Q: The target is the bacterial bifunctional deaminase-reductase C-terminal domain-containing protein from Alphaproteobacteria. Its sequence: MTAPLFAQISVSLDGFIEDPDKNIDWMTEDASVDALHTRTLDEIGGMIFGRMAHAMIADFWIDAAGQTGLPSDLAQQTERMTALPKYVLTHGSDVGGWTQSHAITLGDVARLKAKATKPIAVFAGAGAIQSVLGSGLIEELRLIRYPVVLGGGTPLFAADGKRRQLVPLGQEKFASGATLERFRI
The starting binder, a 92-residue minibinder: MSEDFEEFMAALRAARRFLHRVAEENPDSPTIPFVDRQFDKLEEMATGGNDNFNFQLYTALNLLARGLDEDLKKEVRELRKELYEKLRKARR

Structure prediction before any mutation:
Amino acid sequence: MTAPLFAQISVSLDGFIEDPDKNIDWMTEDASVDALHTRTLDEIGGMIFGRMAHAMIADFWIDAAGQTGLPSDLAQQTERMTALPKYVLTHGSDVGGWTQSHAITLGDVARLKAKATKPIAVFAGAGAIQSVLGSGLIEELRLIRYPVVLGGGTPLFAADGKRRQLVPLGQEKFASGATLERFRI
Amino acid sequence: MSEDFEEFMAALRAARRFLHRVAEENPDSPTIPFVDRQFDKLEEMATGGNDNFNFQLYTALNLLARGLDEDLKKEVRELRKELYEKLRKARR
Repeated sequence: MTAPLFAQISVSLDGFIEDPDKNIDWMTEDASVDALHTRTLDEIGGMIFGRMAHAMIADFWIDAAGQTGLPSDLAQQTERMTALPKYVLTHGSDVGGWTQSHAITLGDVARLKAKATKPIAVFAGAGAIQSVLGSGLIEELRLIRYPVVLGGGTPLFAADGKRRQLVPLGQEKFASGATLERFRI
Repeated sequence: MSEDFEEFMAALRAARRFLHRVAEENPDSPTIPFVDRQFDKLEEMATGGNDNFNFQLYTALNLLARGLDEDLKKEVRELRKELYEKLRKARR
């Protein structure tokens, strides 16, 4: 059985995953969303990031891995982020010094999916998200929809003229007003 | 440095002073020393123009609010609002 490949992505009401100025304050802090991310890290056997997104988050997690005395939930998240394979969608080979980081191309994603024994999640980089969505390999879309209209930015789906019928799998509302929406693609 | 950038940096240091006041009232918090280190990184990044700044700021502010009572969380929300307003102004 092929393990699923899914995307878990924060999105505005009007369908953007990144605002035009790349500010991220619109993703209001929410303990329930943090708990969702922790459950996801327990579920998966690997993660896909774009090169820029991977580089952006690496410094935080490397620093956290070097700390003692972290609160137990942050310590658990740090352990999982450290140990899980991080597949970096890039044309080059440089993935920096964060452990378990592996350069891949878009063509490698089908091979990774076929070999996986646990799900692989696509988390970040607008270009990486759009590229993997466009490849047709994503089986499930998990949207964390925030109650905000950004009015512009990077759309979740590139404007490629293709209709995609989705099958709803459920939803969960969080205290912040954000909603988890799950779809089979 | 622009006047708007200087105002942003002043707001960042004010948020850090808030952290130190919280530390005095919550000496056993295991999170506070780690959050203070994130503010060190933020100040270094701001002088160097690092694109990682957005994630670092978001994460530091989320950690700052963690474990605080509701009155203090409300203060962090106000600090976050002011910081992001000044950051957007500084980036225009």
Structures and binding verdicts alike are computed, the verdicts from how the predicted interfaces score; nothing here is measured. The starting binder is the first template, meaning the best design so far. Step one is Phe34Met/Asn54Ala/Arg88Gln. In the template, the binder's Phe34 (helix 2) lies against target Phe60, Asp63, Ala64, Gln67 and Leu70. Asn54 (helix 3) hydrogen-bonds to the backbone of target Lys22, and Arg88 (helix 4) forms a salt bridge with target Asp25. If all three substitutions were made, would binding to the target suffer?

A: Yes, predicted binding would suffer, and the template stays. Met34 keeps Phe60, Ala64 and Gln67 but loses Asp63 and Leu70. Ala54 has no hydrogen bond, and Gln88 trades the salt bridge for hydrogen bonds to target Asp21 and Asn23. The binder's Gln38 and Lys41 also lose their polar links to Asp63. Lost polar and charged contacts probably matter, but the three substitutions can't be separated.

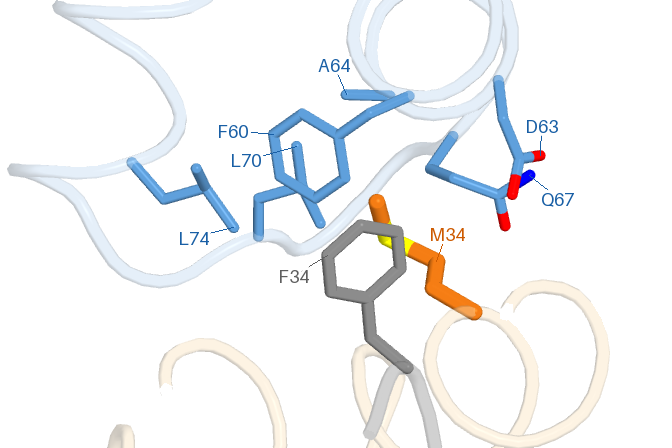
Phe34Met, with the old side chain in gray, the new one in orange and target residues Phe60, Asp63, Ala64, Gln67, Leu70 and Leu74 in blue. In every panel, a dashed line is a polar contact in that particular model; some don't hold up in repeat predictions, and the text doesn't count them.

Q: Next, Phe34Lys/Tyr84Lys. Phe34 has the contacts just described, and the binder's Tyr84, on helix 4, touches target Asp25. Predict the consequence for target engagement.

A: Probably much weaker engagement, so the template is unchanged. The model no longer settles on a reliable docked arrangement, so there are no new contacts to read. A likely reason is that Lys34 puts a charge where an aromatic ring met Phe60 and Leu70, though Tyr84Lys may share the blame.

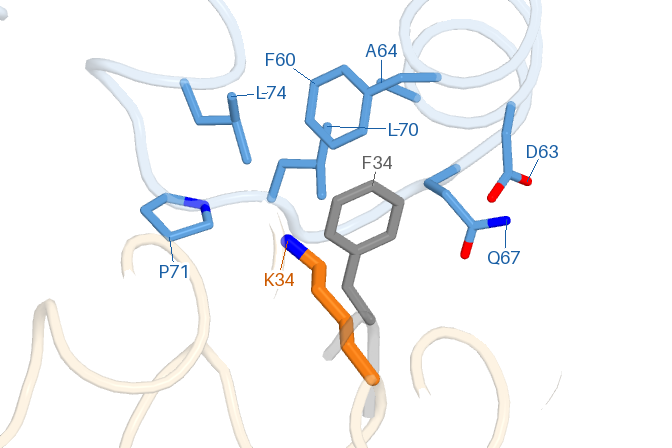
Phe34Lys laid onto the earlier design's pose, near target residues Phe60, Asp63, Ala64, Gln67, Leu70, Pro71 and Leu74.

Q: Take Phe55Tyr/Thr59Met, both on helix 3. The binder's Phe55 sits against target Met56, Ile57 and Phe60; Thr59 touches Phe60 as well. Does this variant retain less affinity for the target than the template?

A: No, it is predicted to hold more, a plain gain, and it becomes the new template. Tyr55 keeps all three neighbors and adds target Trp61, both by contact and by a hydrogen bond. Met59 still rests on Phe60, and the binder's Gln56 now hydrogen-bonds to that residue's backbone. Lys41 loses its salt bridge with Asp63. Tyrosine keeps the aromatic ring and adds a hydroxyl, which may explain the gain, but Met59 arrived with it.

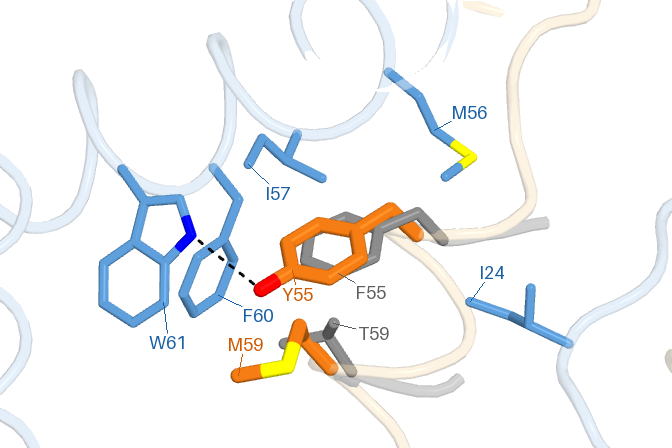
Phe55Tyr/Thr59Met beside target residues Ile24, Met56, Ile57, Phe60 and Trp61.

Q: With Tyr55 and Met59 in the template, consider Gln38Glu/Arg66Ser. The binder's Gln38, on helix 2, lies on target Phe60 and hydrogen-bonds to Asp63. Arg66, in a loop, makes salt bridges with target Asp34 and Asp73. Could you check whether this gives the target a stronger partner than the template?

A: No, a much weaker one by prediction, and the template stands. No dependable pose comes out, so the new contacts are unknown. Charge offers a reasonable inference: Glu38 would set an acid beside Asp63, while Ser66 has no positive charge to offer Asp34 and Asp73. Which matters more is unresolved.

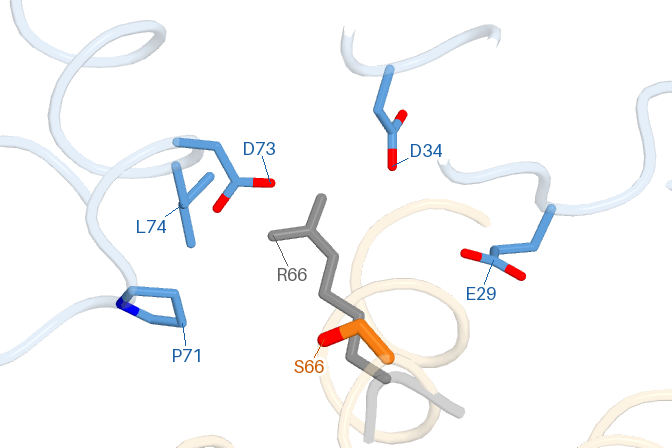
Arg66Ser laid onto the earlier design's pose, near target residues Glu29, Asp34, Pro71, Asp73 and Leu74.

Q: Now Asn54Ser/Arg91Asn. Asn54 hydrogen-bonds to the backbone of target Lys22 and touches Ile24; the binder's Arg91, near the end of helix 4, hydrogen-bonds to target Asn23. Is it true that these substitutions would leave binding unaffected?

A: Yes, essentially unaffected in the predictions, and the template is kept. Ser54 hydrogen-bonds to target Asn23 instead, while Asn91 makes no lasting contact. The binder's Tyr58 gains target Asp25, and Tyr55 loses Trp61. Serine is smaller but still polar, which may be enough at position 54.

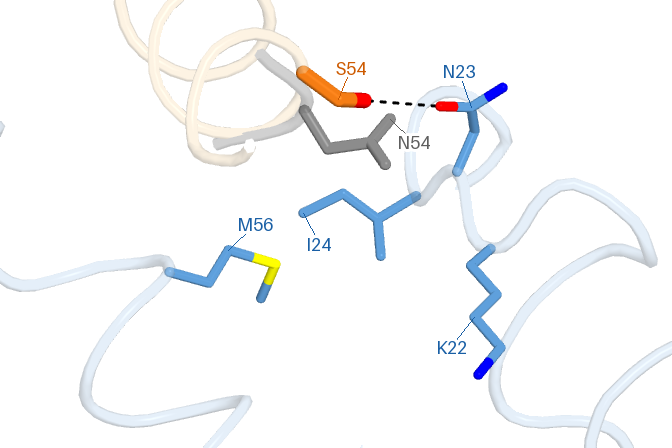
Asn54Ser near target residues Lys22, Asn23, Ile24 and Met56.

Q: Then Arg37Gln/Gln38Glu/Glu70Pro. The binder's Arg37 hydrogen-bonds to target Gln67, Gln38 contacts Phe60 and Asp63 as before, and Glu70, on helix 4, has no steady partner on the target. Would binding suffer?

A: Yes, badly, according to the model, and the template doesn't change. Again the complex has no trustworthy pose. Glu38 facing the like-charged Asp63 is a plausible cause, but neither Gln37 nor Pro70 can be cleared.

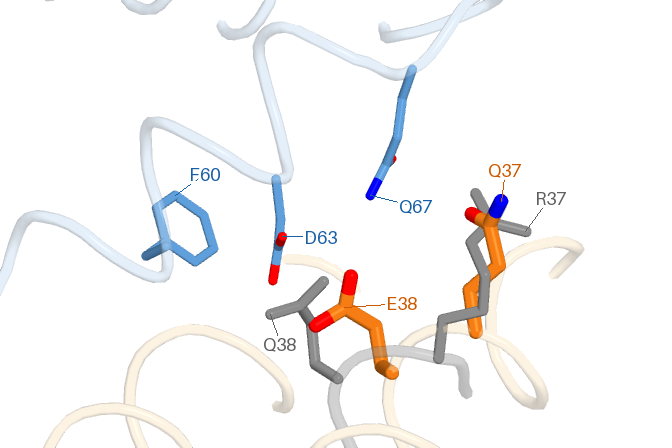
Arg37Gln/Gln38Glu near target residues Phe60, Asp63 and Gln67.

Q: Consider Met45Lys/Glu78Ala/Arg91Asn. The binder's Met45 (helix 2) and Glu78 (helix 4) make no steady target contact, while Arg91 hydrogen-bonds to target Asn23. What is the expected consequence for engagement?

A: Probably stronger engagement, again a plain gain, and this variant becomes the template. Lys45 forms a salt bridge with target Asp59; Ala78 and Asn91 touch nothing steadily. Elsewhere, Lys41 regains its salt bridge with Asp63 and Tyr55 reaches Ile24, while Asn54 and Gln56 lose their hydrogen bonds to the target backbone. The new pairing of opposite charges at Asp59 is the likeliest source of the gain, though no variant isolates it.

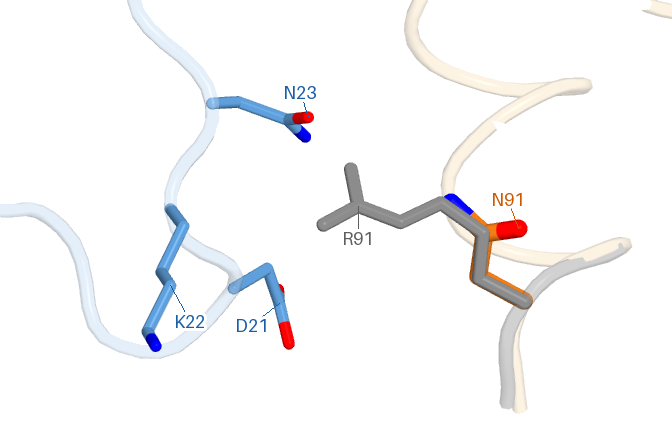
Arg91Asn near target residues Asp21, Lys22 and Asn23.

Q: The template now also has Lys45, Ala78 and Asn91. Try Lys41Arg/Asn54Gln. Lys41 forms a salt bridge with target Asp63, and Asn54 now hydrogen-bonds to target Asn23. Does the variant retain less affinity than the template?

A: No, it is predicted to retain about the same, so the template remains. Arg41 pairs with both Asp59 and Asp63, and Gln54 hydrogen-bonds to the backbone of target Lys22 and Ile24. Tyr55 gives up Ile24, while the binder's Asn52 gains Met56. Each substitution preserves the character of the old side chain, positive at 41 and polar at 54, which fits the steady result.

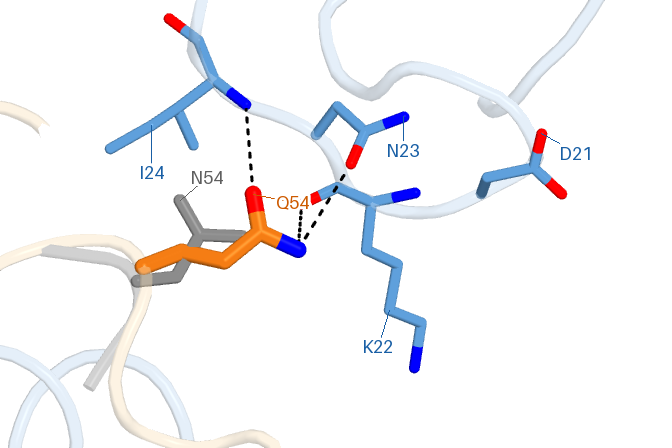
Asn54Gln near target residues Asp21, Lys22, Asn23 and Ile24.

Q: Next come three loop substitutions, Pro30Val/Asn52Val/Arg66Asn. In the binder, Pro30 touches target Pro71, Asn52 hydrogen-bonds to the backbone of Ala55, and Arg66 forms a salt bridge with Asp73. Would this make a stronger partner for the target?

A: No, a weaker one is expected, and the template holds its place. Val30 shifts to target Gln67 and Gly69, Val52 swaps its hydrogen bond for contact with Met56, and Asn66 reaches nothing steadily. Asn54 and Met59 pick up contacts with Lys22 and Trp61, evidently without making up the difference. Loss of the positive charge facing Asp73 is one likely cost, not separable from the others.

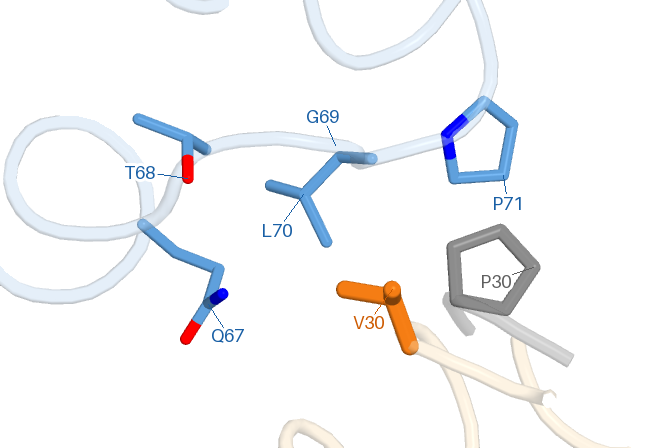
Pro30Val near target residues Gln67, Thr68, Gly69, Leu70 and Pro71.

Q: What about Phe18Tyr/Arg37Gln/Leu61Ser? The binder's Phe18 (helix 1) and Leu61 (helix 3) have no steady target contact; Arg37 hydrogen-bonds to target Gln67. Would binding be unaffected?

A: No, predicted binding would drop sharply, and the template stays in place. Yet Gln37 keeps the hydrogen bond to Gln67, and the binder's Asn52, Met59 and Arg77 even gain contacts, with Met56, Trp61 and Glu29. The contacts therefore don't explain the result. Added polarity at 18 and 61 may disturb the binder's own packing, but that is only a guess.

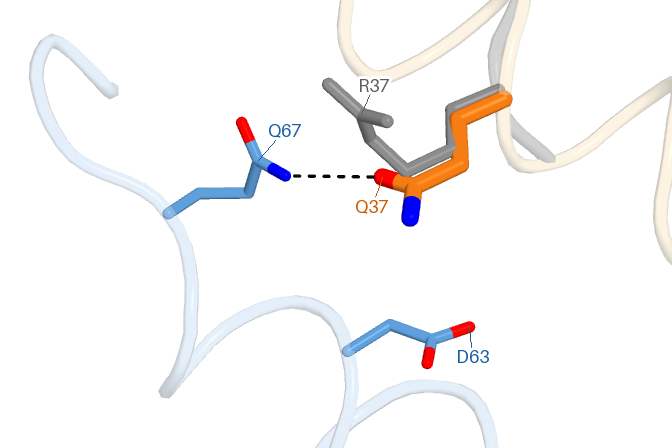
Arg37Gln near target residues Asp63 and Gln67.

Q: Then Ala23Met/Thr31Ala/Gln38Glu. Ala23, on helix 1, has no steady target contact. The binder's Thr31 lies on target Pro71, and Gln38 still contacts Phe60 and hydrogen-bonds to Asp63. Would binding suffer?

A: Yes, severely, in the predictions, so the template is retained. None of the three new side chains keeps a steady hold on the target. Arg37 now pairs with Asp63 and Lys41 with Asp59, but Lys45 loses its own bridge to Asp59. Repulsion between Glu38 and Asp63 would fit, as it would in the earlier steps with Glu38, though it has never been tested alone.

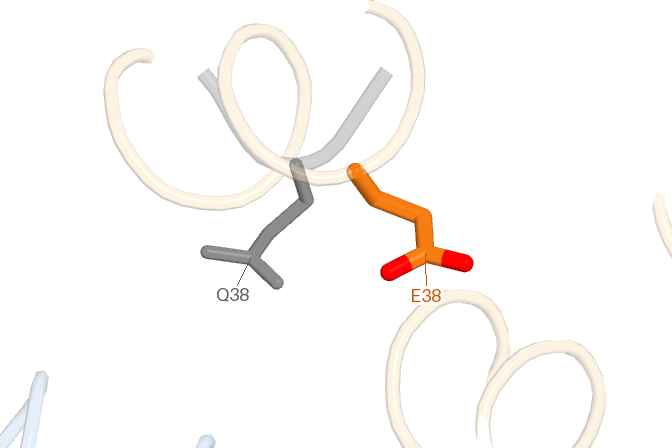
Gln38Glu, with the old binder laid onto the new pose and no target residue close enough to be drawn.

Q: Consider Thr31Ala/Tyr58Leu. Thr31 touches target Pro71. The binder's Tyr58, on helix 3, lies against Ile24, Asp25 and Met27 and hydrogen-bonds to the backbone of Met27. Predict the effect on engagement.

A: Probably weaker engagement, with no change of template. Leu58 keeps only Ile24, and Ala31 has just a marginal contact with Pro71. Arg37 gains a salt bridge with Asp63, but Lys45 loses Asp59 and Asn52 loses its hydrogen bond to Ala55. Leucine has no hydroxyl to replace the bond at Met27, a likely part of the cost.

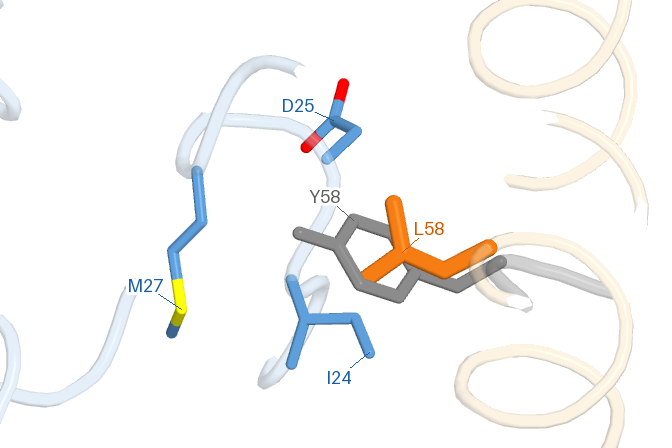
Tyr58Leu near target residues Ile24, Asp25 and Met27.

Q: Now Arg16Met/Tyr84Asn. Arg16, on helix 1, has no steady target contact; the binder's Tyr84 touches target Asn23 and Asp25. Does this variant retain less affinity than the template?

A: Yes, far less is predicted, and the template is not replaced. Asn84 keeps Asp25 but not Asn23. Asn54 loses its hydrogen bond to Asn23, and Tyr55 loses both Ile24 and Trp61. Asparagine is smaller and lacks the aromatic ring, which may loosen this edge, but the size of the drop isn't fully explained, and Arg16Met may contribute.

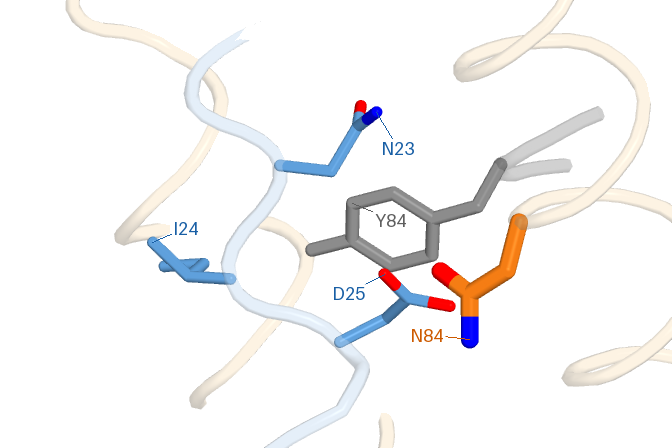
Tyr84Asn near target residues Asn23, Ile24 and Asp25.

Q: Take Thr31Ala/Lys45Met/Tyr58Trp. Thr31 touches target Pro71, Lys45 forms its salt bridge with Asp59, and Tyr58 has the Ile24, Asp25 and Met27 contacts described before. Is the result a stronger partner?

A: No, a weaker one in the model, and the template carries on. Trp58 keeps Ile24, Met27 and the hydrogen bond to Met27's backbone, but not Asp25. Met45 has no steady contact, Ala31 hardly meets Pro71, and Tyr55 loses Trp61. Since methionine cannot pair with Asp59, the lost salt bridge is a reasonable suspect among the three.

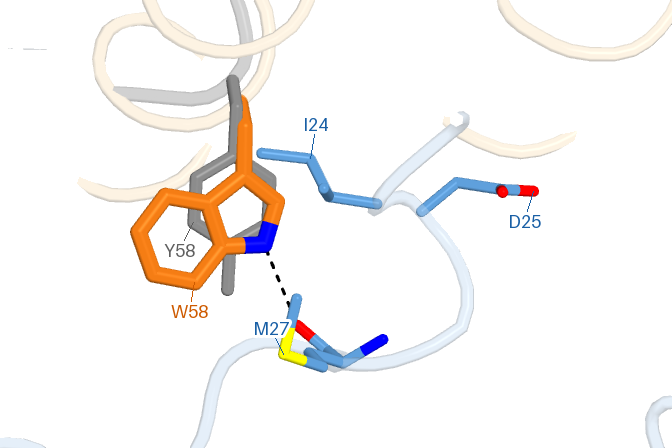
Tyr58Trp near target residues Ile24, Asp25 and Met27.

Q: And Gln38Tyr/Tyr58Ile? Gln38 contacts target Phe60 and hydrogen-bonds to Asp63; Tyr58 has the same contacts as before. Would binding stay unaffected?

A: No, it would drop steeply by prediction, and the template is untouched. Tyr38 touches Phe60 and Asp63 but makes no hydrogen bond. Ile58 keeps Ile24 and Asp25 and loses Met27 altogether, while Tyr55 again loses Trp61. Both substitutions give up a hydrogen bond to the target, which probably hurts, in shares unknown.

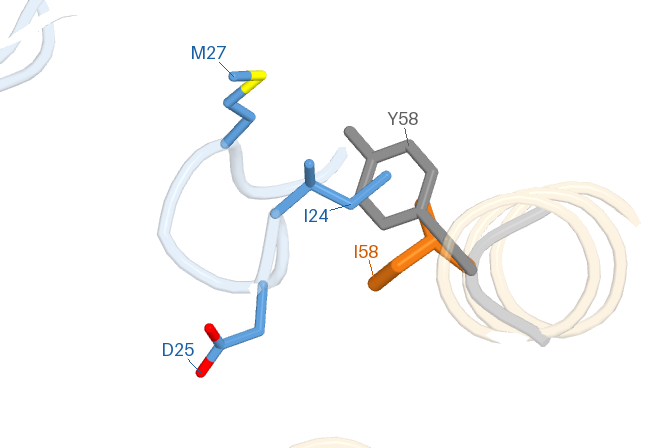
Tyr58Ile near target residues Ile24, Asp25 and Met27.

Q: Next, Glu6Gln/Lys41Ser. Glu6, on helix 1, has no steady target contact, and Lys41 forms its salt bridge with target Asp63. Would binding suffer?

A: No, it is predicted to hold about steady, and the template is kept. Gln6 still touches nothing, and Ser41 makes no steady contact, so the bridge to Asp63 is gone. That salt bridge seems to add little here, unless Gln6 offsets its loss.

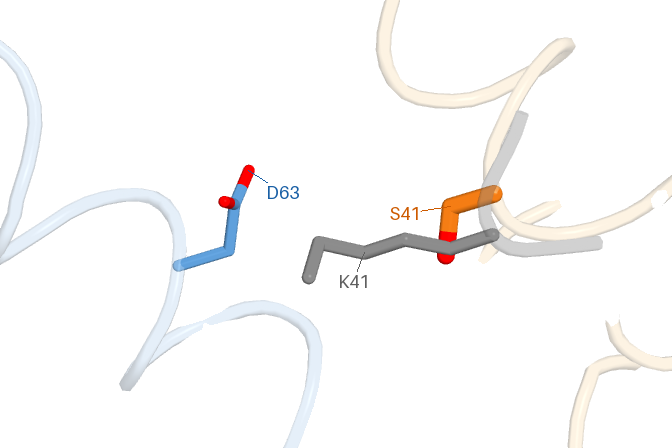
Lys41Ser near target residue Asp63.

Q: Consider Phe34Tyr/Tyr55Gln/Arg66Lys. Phe34 now reaches target Phe60, Asp63, Ala64, Gln67, Leu70 and Leu74. Tyr55 touches Ile24, Met56, Ile57, Phe60 and Trp61, with a hydrogen bond to Trp61, and Arg66 pairs with Asp73. What follows for engagement?

A: Probably much weaker engagement, and the template remains as it was. Tyr34 keeps only Gln67, Leu70 and Leu74; Gln55 keeps only Ile24 and Ile57. Lys66 pairs with both Asp34 and Asp73, so charge is preserved there. The likelier cause is lost contact around Phe60, where both 34 and 55 let go.

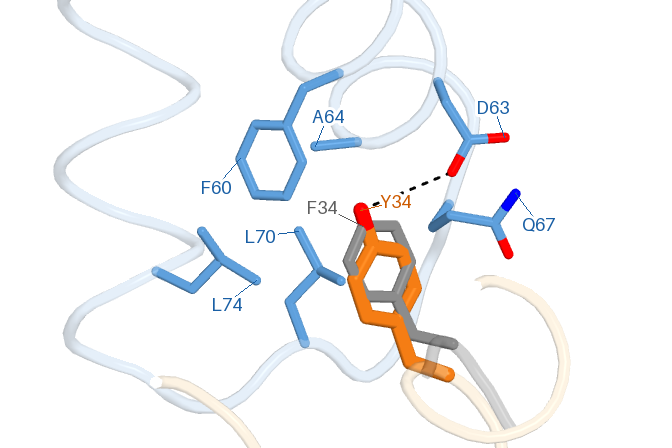
Phe34Tyr near target residues Phe60, Asp63, Ala64, Gln67, Leu70 and Leu74.

Q: Then Tyr55Arg/Leu87Gln. Tyr55 has the contacts just listed, and the binder's Leu87, on helix 4, only grazes target Asn23. Does the variant retain less affinity than the template?

A: Yes, far less by prediction, so the template stays. Arg55 forms a salt bridge with target Glu18 and touches Ile24 and Met56, but loses Ile57, Phe60 and Trp61. Gln87 grazes Asn23 just as leucine did. Arginine has no aromatic ring to lay against those residues, and the new salt bridge apparently doesn't compensate.

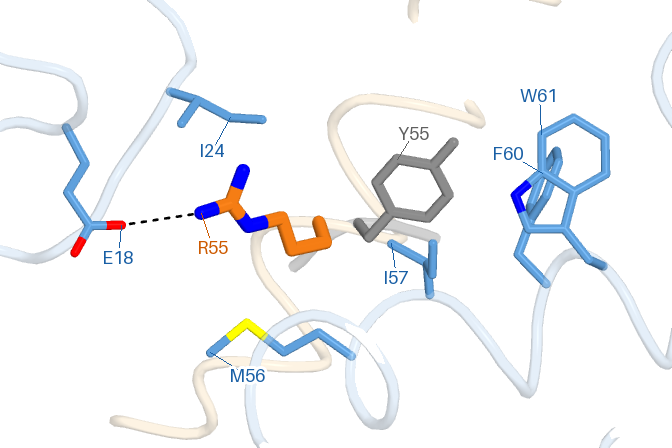
Tyr55Arg near target residues Glu18, Ile24, Met56, Ile57, Phe60 and Trp61.

Q: Which design is the best overall, and how does it differ from the starting binder?

A: It is the template set by Met45Lys/Glu78Ala/Arg91Asn, which also carries Phe55Tyr/Thr59Met. It is predicted to bind far better than the starting binder. Its sequence: MSEDFEEFMAALRAARRFLHRVAEENPDSPTIPFVDRQFDKLEEKATGGNDNFNYQLYMALNLLARGLDEDLKKEVRALRKELYEKLRKANR

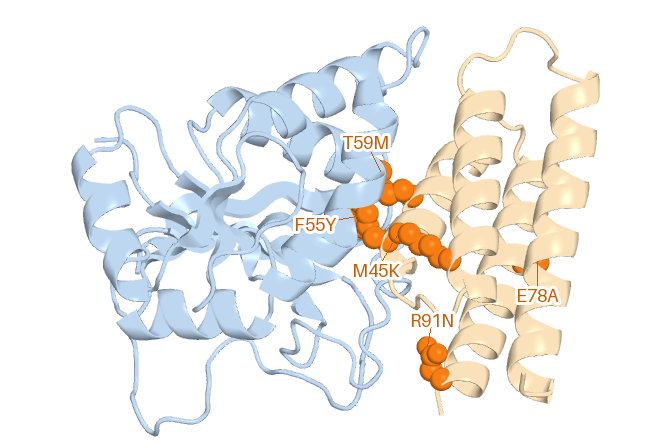
The whole final complex, with the target in pale blue, the binder in pale orange and the side chains that differ from the start as orange spheres.

Q: What, then, does this target want from a binder?

A: The predictions favor aromatic side chains around target Phe60: phenylalanine at 34, where Met, Lys and Tyr all appear in losing variants, and tyrosine at 55, where Gln and Arg do too. Tyrosine also looks best at 58, against Ile24 and Met27, and at 84, near Asp25. Position 38 wants a neutral, polar glutamine; above all, avoid an acid there, beside Asp63.

The target's acidic residues favor positive partners: lysine at 45 for Asp59, and arginine at 66 for Asp73. Not every such pair counts equally, since 41 tolerates Arg or even Ser. Position 54 accepts Asn, Ser or Gln, so a small or medium polar residue seems to suffice. Residues that never touch the target still deserve care, as the step with Phe18Tyr and Leu61Ser suggests. Nearly all these substitutions were made in company, so each preference is a lead to test alone, not a settled rule.